The target is an IrrE N-terminal-like domain-containing protein from Clostridium perfringens.

Target sequence: MKIKNLVNELIKKYETRDPFILAKAKGIRICKENLGNLYGYSSTYKREMSIHINSKYSEEIQKLVCAHELAYLLMYPKETCHIVFDLSTSNNPDFEKYIKIFMNHLIVSDDILDKFF

Starting nanobody, numbered sequentially along the chain: QVQLVETGGGLVQPGGSLRLSCTASGFTGSVLLLNWVRQAPGKGLEWLSSINGETGYKTYADSVKGRFTISRDNAKNTLYLQMNSLQPDDTAVYFCARLDRTDSGQANLYWGQGTQVTVSS

Here is the predicted structure of the unmutated complex.
Amino acid sequence: MKIKNLVNELIKKYETRDPFILAKAKGIRICKENLGNLYGYSSTYKREMSIHINSKYSEEIQKLVCAHELAYLLMYPKETCHIVFDLSTSNNPDFEKYIKIFMNHLIVSDDILDKFF
Amino acid sequence: QVQLVETGGGLVQPGGSLRLSCTASGFTGSVLLLNWVRQAPGKGLEWLSSINGETGYKTYADSVKGRFTISRDNAKNTLYLQMNSLQPDDTAVYFCARLDRTDSGQANLYWGQGTQVTVSS
């Protein structure tokens, strides 16, 4: 239930479920760029967080990547970087179960979420 | 110019072993993450293993745990992947990928050219 409470506190405080708006509100820099076949990655440097999203994918995929990396940065702040090779595959597979729980609570009823998870 | 060069691919029989190397040159930033990734014909990218550049912590995909071992030699600027018990479905182009932090704090991801591994009898 700790993950649900984290998501509910975010939604209550910022009055949105939009992961781009939530990321900006948390001071996370969003960079959209061509990343080849990679979906995205995130990093933290001196407490400055960034999410890099592959601009060649649809806006729906970009939203899911943003939510995925937002979950990672908020739940695992000691990890300094994270790469998403596709929406079900990252360099930290043990975390993916909990990231999916975060995303399920944040993304209420989204056909895109069901297609990719 | 920064460069990642993979070597060590080739043809091997089922059950065989290979060691891949990825030598980095020209990088001035600090290493955040070193990765091995593969792409089988007609398929997407599959992450295999990583080393965290700051902690040295190693992770593996379930599909390769117990068969593949990632390692690095900082003096030689080289990342390795030891692959044992190879099977035909390990056939792919294998890439190293390096996430660096620049002097300005930006993270940049670099790829090598890839090396072909073919497992066939």

The structures and binding effects described here are all predictions rather than measurements, and they may be mistaken.

The first round makes the substitution Leu33Tyr in the binder's CDR1, and it is expected to hurt binding. Leucine rests against the target's Cys81, Ile83 and Asn91, whereas the tyrosine variant cannot be placed reliably on the target. A larger, more rigid ring may not fit this spot. The starting design remains the template, the best design so far and the one on which each round builds.

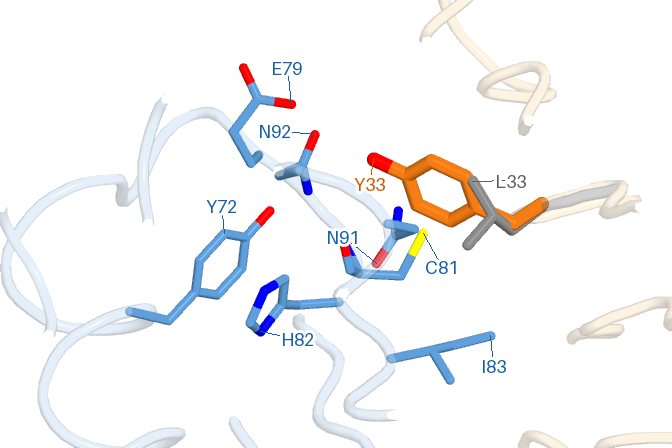
Leu33Tyr overlaid on the template's pose near target Cys81, Ile83 and Asn91, with the old side chain gray, the new one orange and target residues blue. Only one of the repeated predictions is pictured each time, with dashes for its possible hydrogen bonds; the discussion ignores those that don't recur across predictions.

Round two combines Ser50Val and Glu54Ile in CDR2 with Leu99Pro in CDR3, a set expected to hurt. In the template, Ser50 grazes target Asn91, Glu54 hydrogen-bonds to target Thr80, and Leu99 lies against target Tyr41 and Cys81. The variant has no dependable pose. Isoleucine cannot make a side-chain hydrogen bond and proline restricts the backbone, so either could contribute.

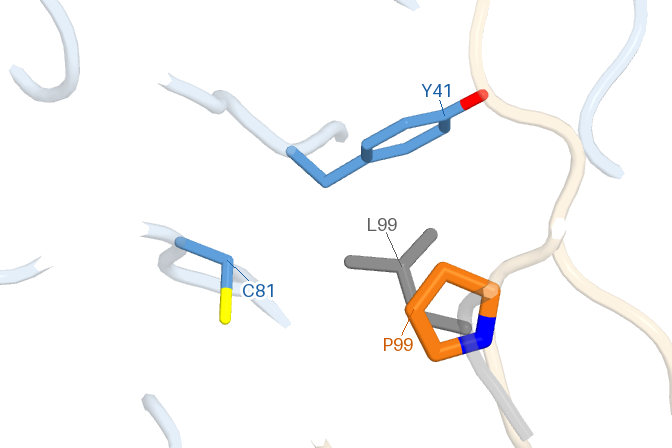
Leu99Pro overlaid on the template's pose, with target Tyr41 and Cys81.

Round three pairs Ser50Gln with Arg101Gly in CDR3, and this is expected to help. The longer Gln50 reaches target Asn91 with a hydrogen bond. Gly101 gives up arginine's bond to the backbone of target Thr44 and most of its contact with target Tyr45, but that tyrosine now meets binder Leu32 and bonds to the backbone of binder Thr102. Perhaps glycine lets the loop settle differently.

Elsewhere, binder Leu45 gains contact with target Phe85, binder Leu33 leaves target Ile83, and binder Glu54 and Thr59 lose their hydrogen bonds. Neither substitution can be credited alone, and both enter the template.

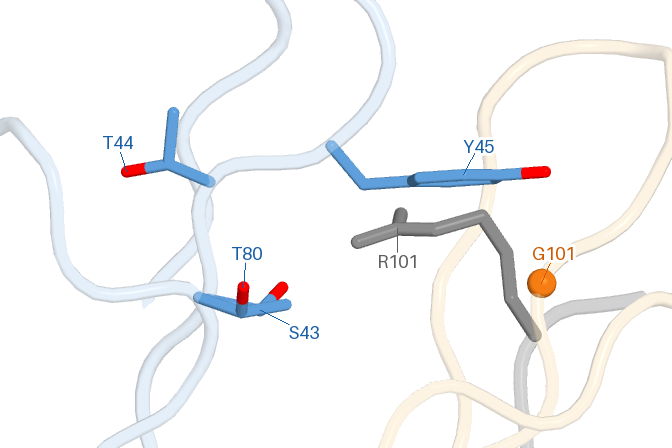
Arg101Gly beside target Ser43, Thr44, Tyr45 and Thr80.

Leu32Thr, Leu99Phe and Ala107Thr come together in round four and are expected to hurt badly. Binder Leu32 and Ala107 both lean on target Tyr45, while Leu99 meets target Tyr41 and Cys81. Putting two polar threonines beside an aromatic ring may weaken nonpolar packing, though no trustworthy pose emerges to show it.

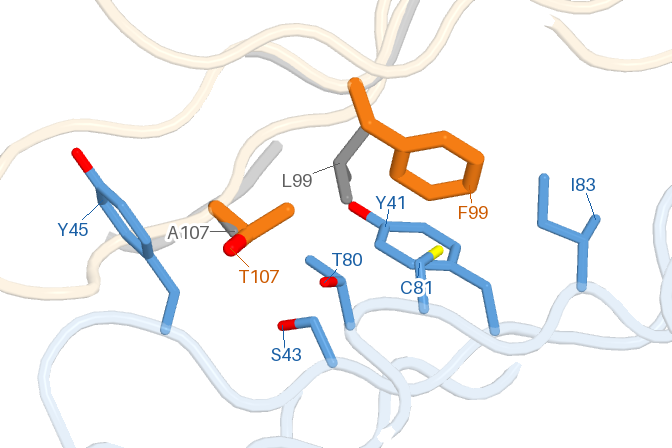
Leu99Phe and Ala107Thr overlaid on the template's pose near target Tyr41, Tyr45 and Cys81.

Round five tries Leu32His alone, which is expected to hurt a great deal. Leucine's contact with target Tyr45 gives way to an uncertain placement of the whole binder. Histidine is flat and more polar, suggesting that this CDR1 site prefers leucine's shape and greasy surface.

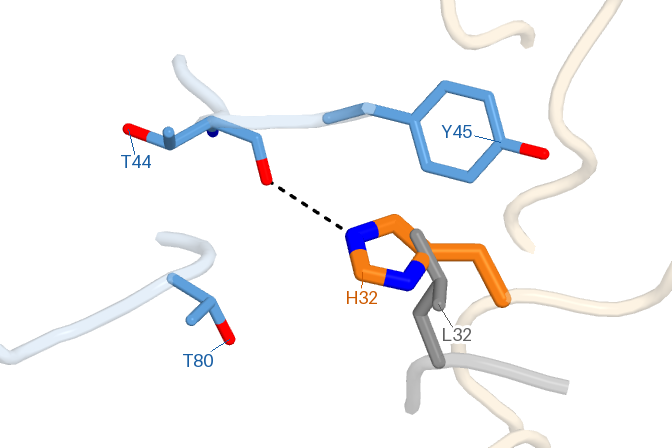
Leu32His beside target Thr44, Tyr45 and Thr80.

In round six, Leu99Thr and Leu109Val are expected to hurt severely. In the template, these CDR3 leucines together cover target Tyr41, Cys81 and Ile83, and the backbone of Leu109 hydrogen-bonds to that tyrosine. Both replacements are shorter and branch close to the backbone, so they may fall short of this patch. The variant's pose is unresolved.

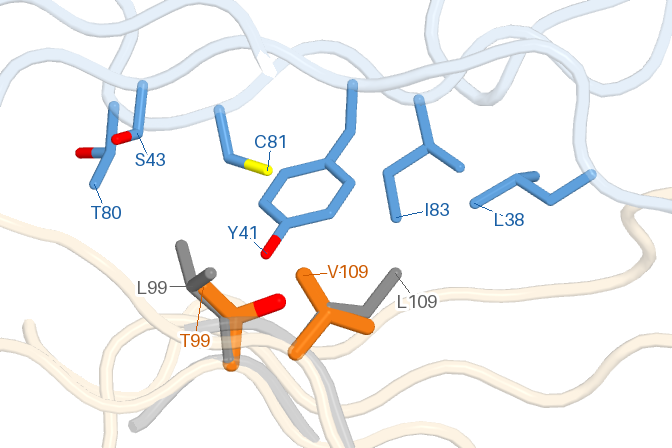
Leu109Val and Leu99Thr overlaid on the template's pose near target Tyr41, Cys81 and Ile83.

Round seven makes only Leu109Asn, and the change is expected to hurt greatly. Asparagine is close to leucine in size and could in principle keep the backbone bond to target Tyr41, yet no convincing complex results. The likely cost is putting a polar amide where leucine fits against target Tyr41 and Ile83.

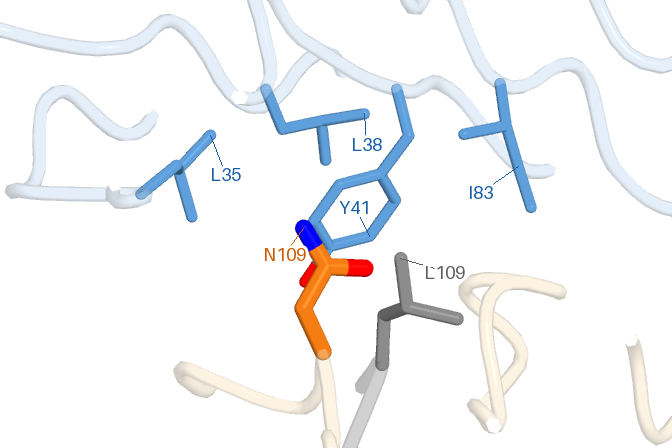
Leu109Asn overlaid on the template's pose near target Leu38, Tyr41 and Ile83.

Leu99Tyr, in round eight, is expected to make little difference. Tyrosine keeps the contact with target Cys81, trades target Tyr41 for Ser43, and hydrogen-bonds to both that serine and the backbone of target Thr80. New hydrogen bonds need not be a net gain, since they may only repay the lost packing and the cost of taking polar groups out of water. The template keeps leucine.

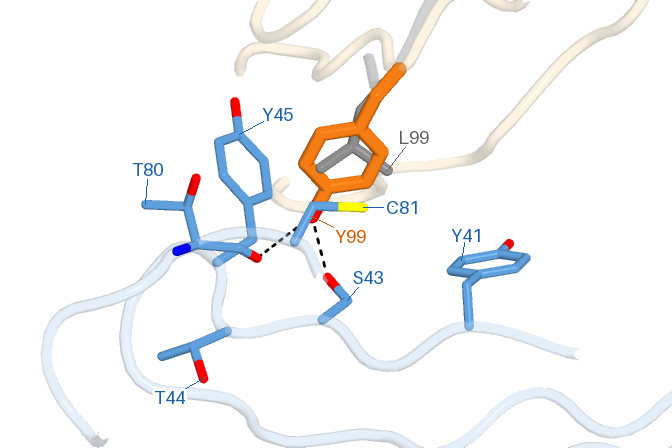
Leu99Tyr among target Tyr41, Ser43, Thr80 and Cys81.

Round nine joins Gly101Ala to Asp103Leu, a pairing expected to hurt considerably. Binder Gly101 only brushes target Tyr45, and the backbone of Asp103 bonds to target Lys46. The variant cannot be positioned with confidence. Alanine may restrict the loop, or leucine may suit the neighborhood of a lysine less well than an acid does.

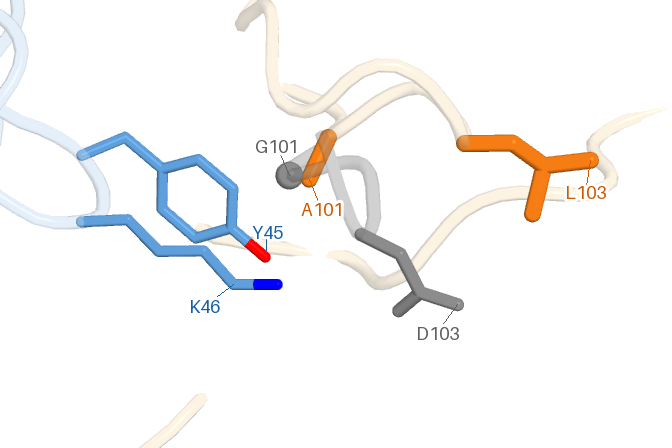
Gly101Ala and Asp103Leu beside target Tyr45 and Lys46.

Gln50Leu and Leu109Val make up round ten and are expected to hurt sharply. Leucine cannot reproduce glutamine's hydrogen bond to target Asn91, and valine has less reach toward target Tyr41 and Ile83. Either loss could matter, and there is no reliable pose to inspect.

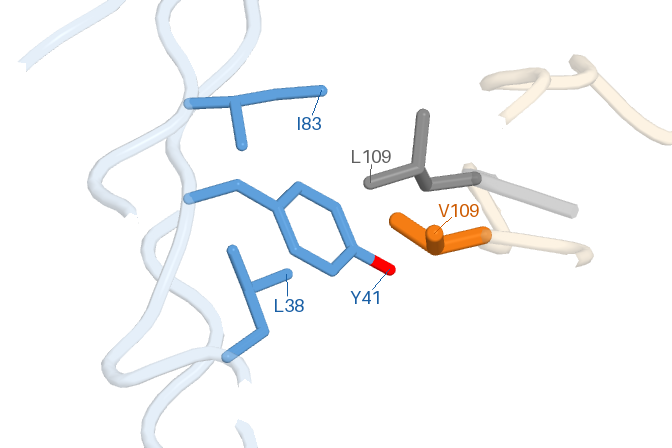
Leu109Val near target Leu38, Tyr41 and Ile83.

Round eleven brings Asn35Asp in CDR1 together with Gly101Ala, and they are expected to hurt markedly. Binder Asn35 sits at the edge of target Ile83 and Asn91, where a partly buried charge could be costly. The variant's placement is unclear, however, and the alanine near target Tyr45, shared with round nine, is equally suspect.

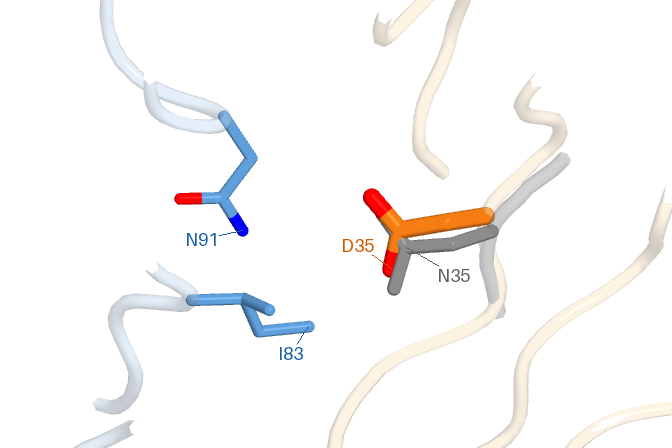
Asn35Asp near target Ile83 and Asn91.

The twelfth round, with Thr102Ser, Asp103Arg and Leu109Val, is expected to hurt heavily. Binder residues 102 and 103 bond through their backbones to target Tyr45 and Lys46, but the variant finds no settled pose. Arginine might be repelled by the lysine. Valine at 109 also recurs in poor combinations, although it is not tested alone.

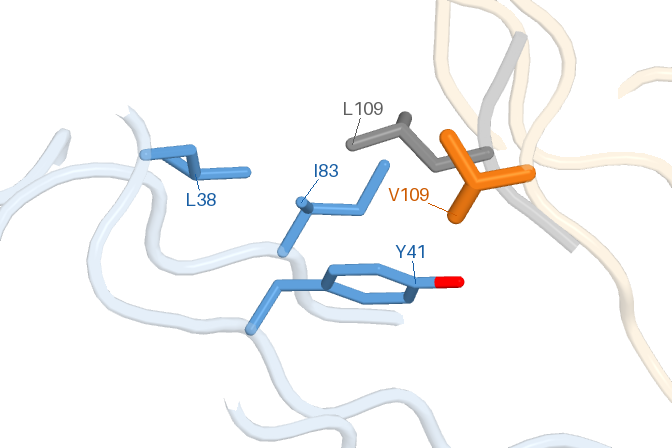
Leu109Val with target Leu38, Tyr41 and Ile83.

Round thirteen introduces Leu99Asp and Asn108Asp, which are expected to hurt substantially. Binder Asn108 has only glancing contact with target Tyr41 and His52, whereas Leu99 nestles against target Tyr41 and Cys81. A carboxylate in that largely nonpolar patch is a plausible problem, though the new contacts cannot be read reliably.

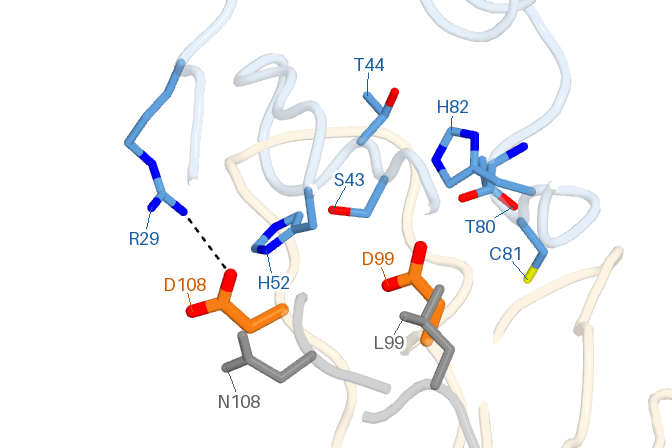
Leu99Asp and Asn108Asp near target Arg29, Ser43, His52 and Cys81.

In round fourteen, Gln106Glu, Ala107Pro and Leu109Ala are expected to hurt by a wide margin. Binder Gln106 skims target Arg29 and Tyr45, Ala107 rests on that tyrosine, and Leu109 covers target Tyr41 and Ile83. Alanine removes most of the leucine side chain and proline may distort the loop, either of which could explain why no credible pose appears.

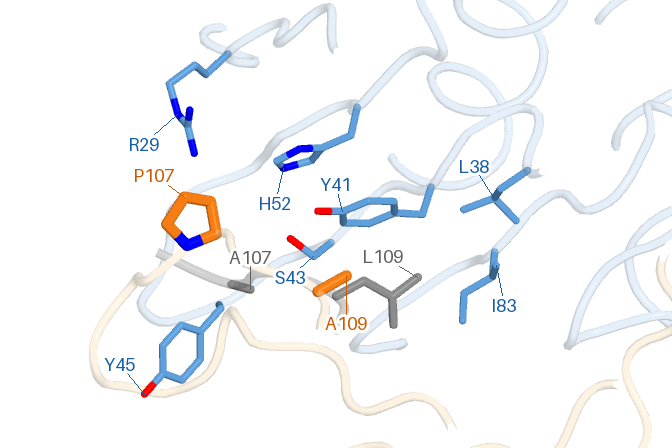
Ala107Pro and Leu109Ala overlaid on the template's pose near target Tyr41, Tyr45 and Ile83.

Round fifteen tests Ser30Arg, Leu32His and Gly105Arg, a trio expected to hurt badly. All three original residues border target Tyr45, and Gly105 also lies near target Lys46 and Glu48. The variant's pose is uncertain. Because Leu32His is very damaging by itself, little can be learned about the arginines.

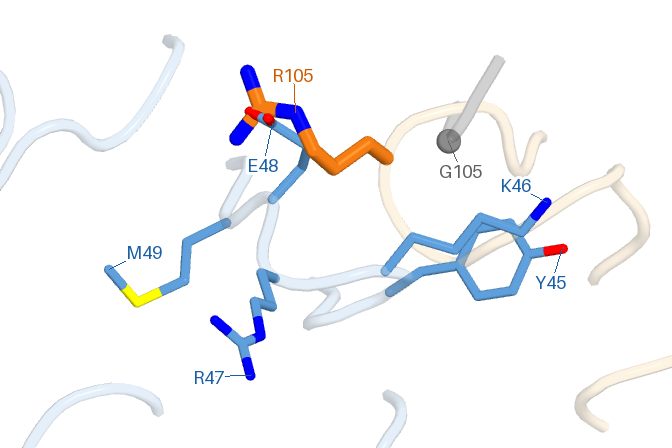
Gly105Arg overlaid on the template's pose near target Tyr45, Lys46 and Glu48.

Leu32Phe is the sole substitution in round sixteen, and it is expected to hurt. Phenylalanine keeps contact with target Tyr45 and adds Thr44, but the binder shifts. Its Leu45 leaves target Asn37, its Trp47 leaves target Pro93, and its Gln50 loses the bond to target Asn91. The larger ring seems to gain local contact at the expense of the wider fit.

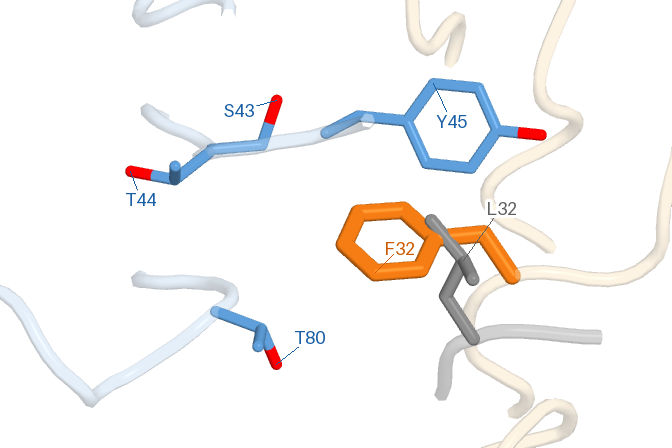
Leu32Phe beside target Ser43, Thr44, Tyr45 and Thr80.

Round seventeen, Ser30Leu, is expected to leave binding about the same. Serine and leucine alike make only marginal contact with target Tyr45, so the extra nonpolar surface probably goes unused. The template keeps serine.

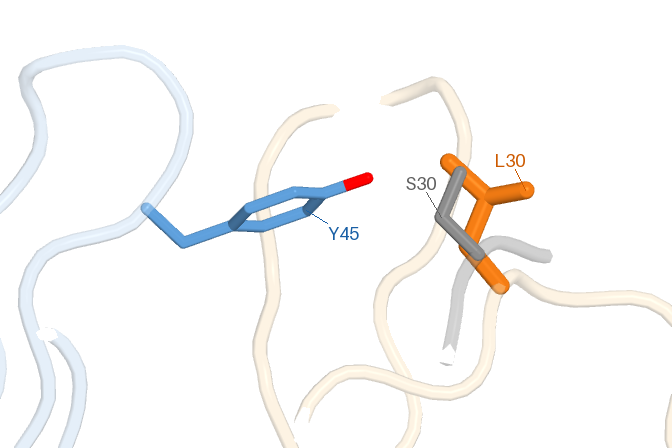
Ser30Leu near target Tyr45.

Round eighteen makes Thr102Trp in CDR3, which is expected to help. Threonine's backbone bond to target Tyr45 disappears, as does the packing of binder Ala107 against that ring, and tryptophan only lightly touches target Tyr45 and Lys46. These contacts do not explain the gain. Trp102 joins the template.

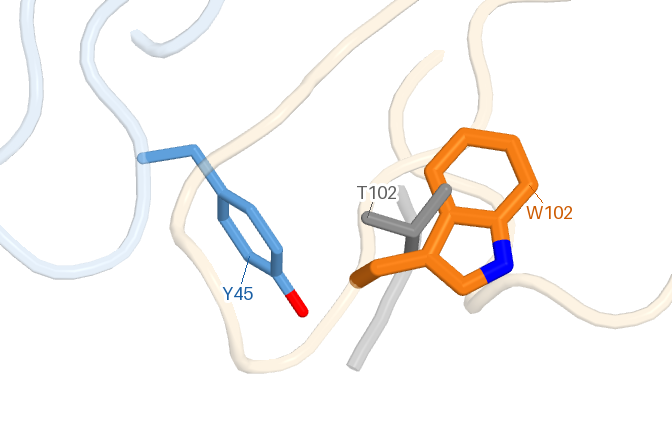
Thr102Trp near target Tyr45.

In round nineteen, Asn35Val, Gln106Glu and Asn108Lys are together expected to help. Binder residue 35 stays near target Ile83 but no longer reaches Asn91. Glu106 remains by target Tyr45 and now approaches Arg29, while Lys108 stays by target Tyr41 and exchanges His52 for Glu33. Valine beside isoleucine and two pairings of opposite charges make chemical sense, but all these contacts are faint and no substitution is isolated. All three are kept.

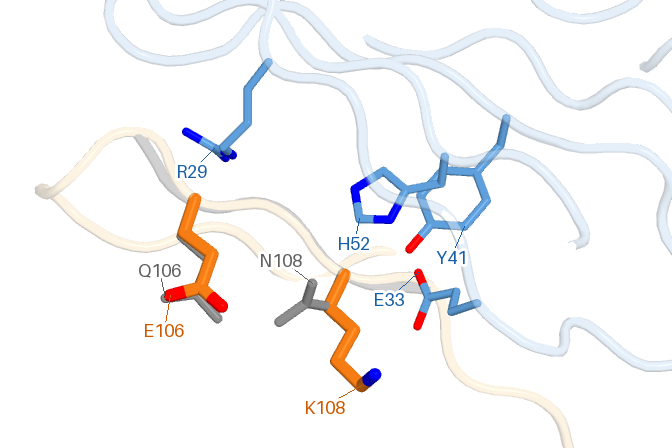
Asn108Lys and Gln106Glu near target Arg29, Glu33, Tyr41 and His52.

This last template is the best design overall, carrying Asn35Val, Ser50Gln, Arg101Gly, Thr102Trp, Gln106Glu and Asn108Lys. Together they are expected to help greatly relative to the start, and the interface is modelled with moderate confidence.

Final sequence: QVQLVETGGGLVQPGGSLRLSCTASGFTGSVLLLVWVRQAPGKGLEWLSQINGETGYKTYADSVKGRFTISRDNAKNTLYLQMNSLQPDDTAVYFCARLDGWDSGEAKLYWGQGTQVTVSS

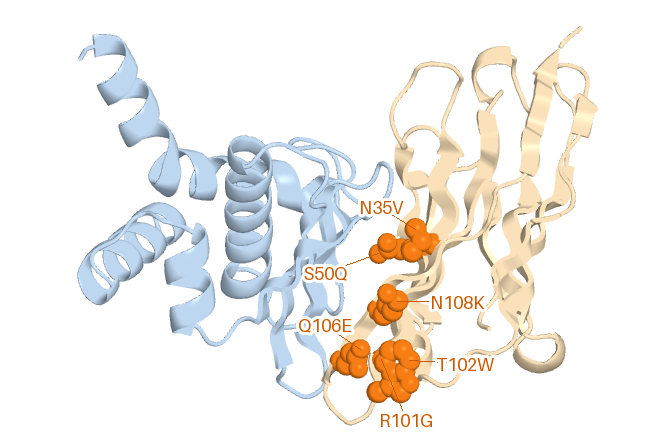
The final complex, with the target pale blue, the binder pale orange and side chains that differ from the start as orange spheres.

The predictions favor a binder that meets this target with closely fitted nonpolar side chains. Binder Leu32 lies against target Tyr45 and Thr80, Leu33 and Leu99 against target Cys81, and Leu109 against target Tyr41 and Ile83, with a backbone hydrogen bond to that tyrosine. The binder's framework residues Val37, Leu45, Trp47 and Trp111 surround target Phe85, though none is varied here.

Around this core, the favored binder has a glutamine at 50 that bonds to target Asn91, glycine at 101, tryptophan at 102, valine at 35, and charges at 106 and 108 that complement target Arg29 and Glu33. Of these, only the tryptophan is supported by a single substitution. The predictions tolerate tyrosine at binder position 99 and leucine at 30, but argue against aromatic rings at 32 or 33, a polar side chain at 109 and, from combinations only, a shorter side chain at 109 or alanine at 101.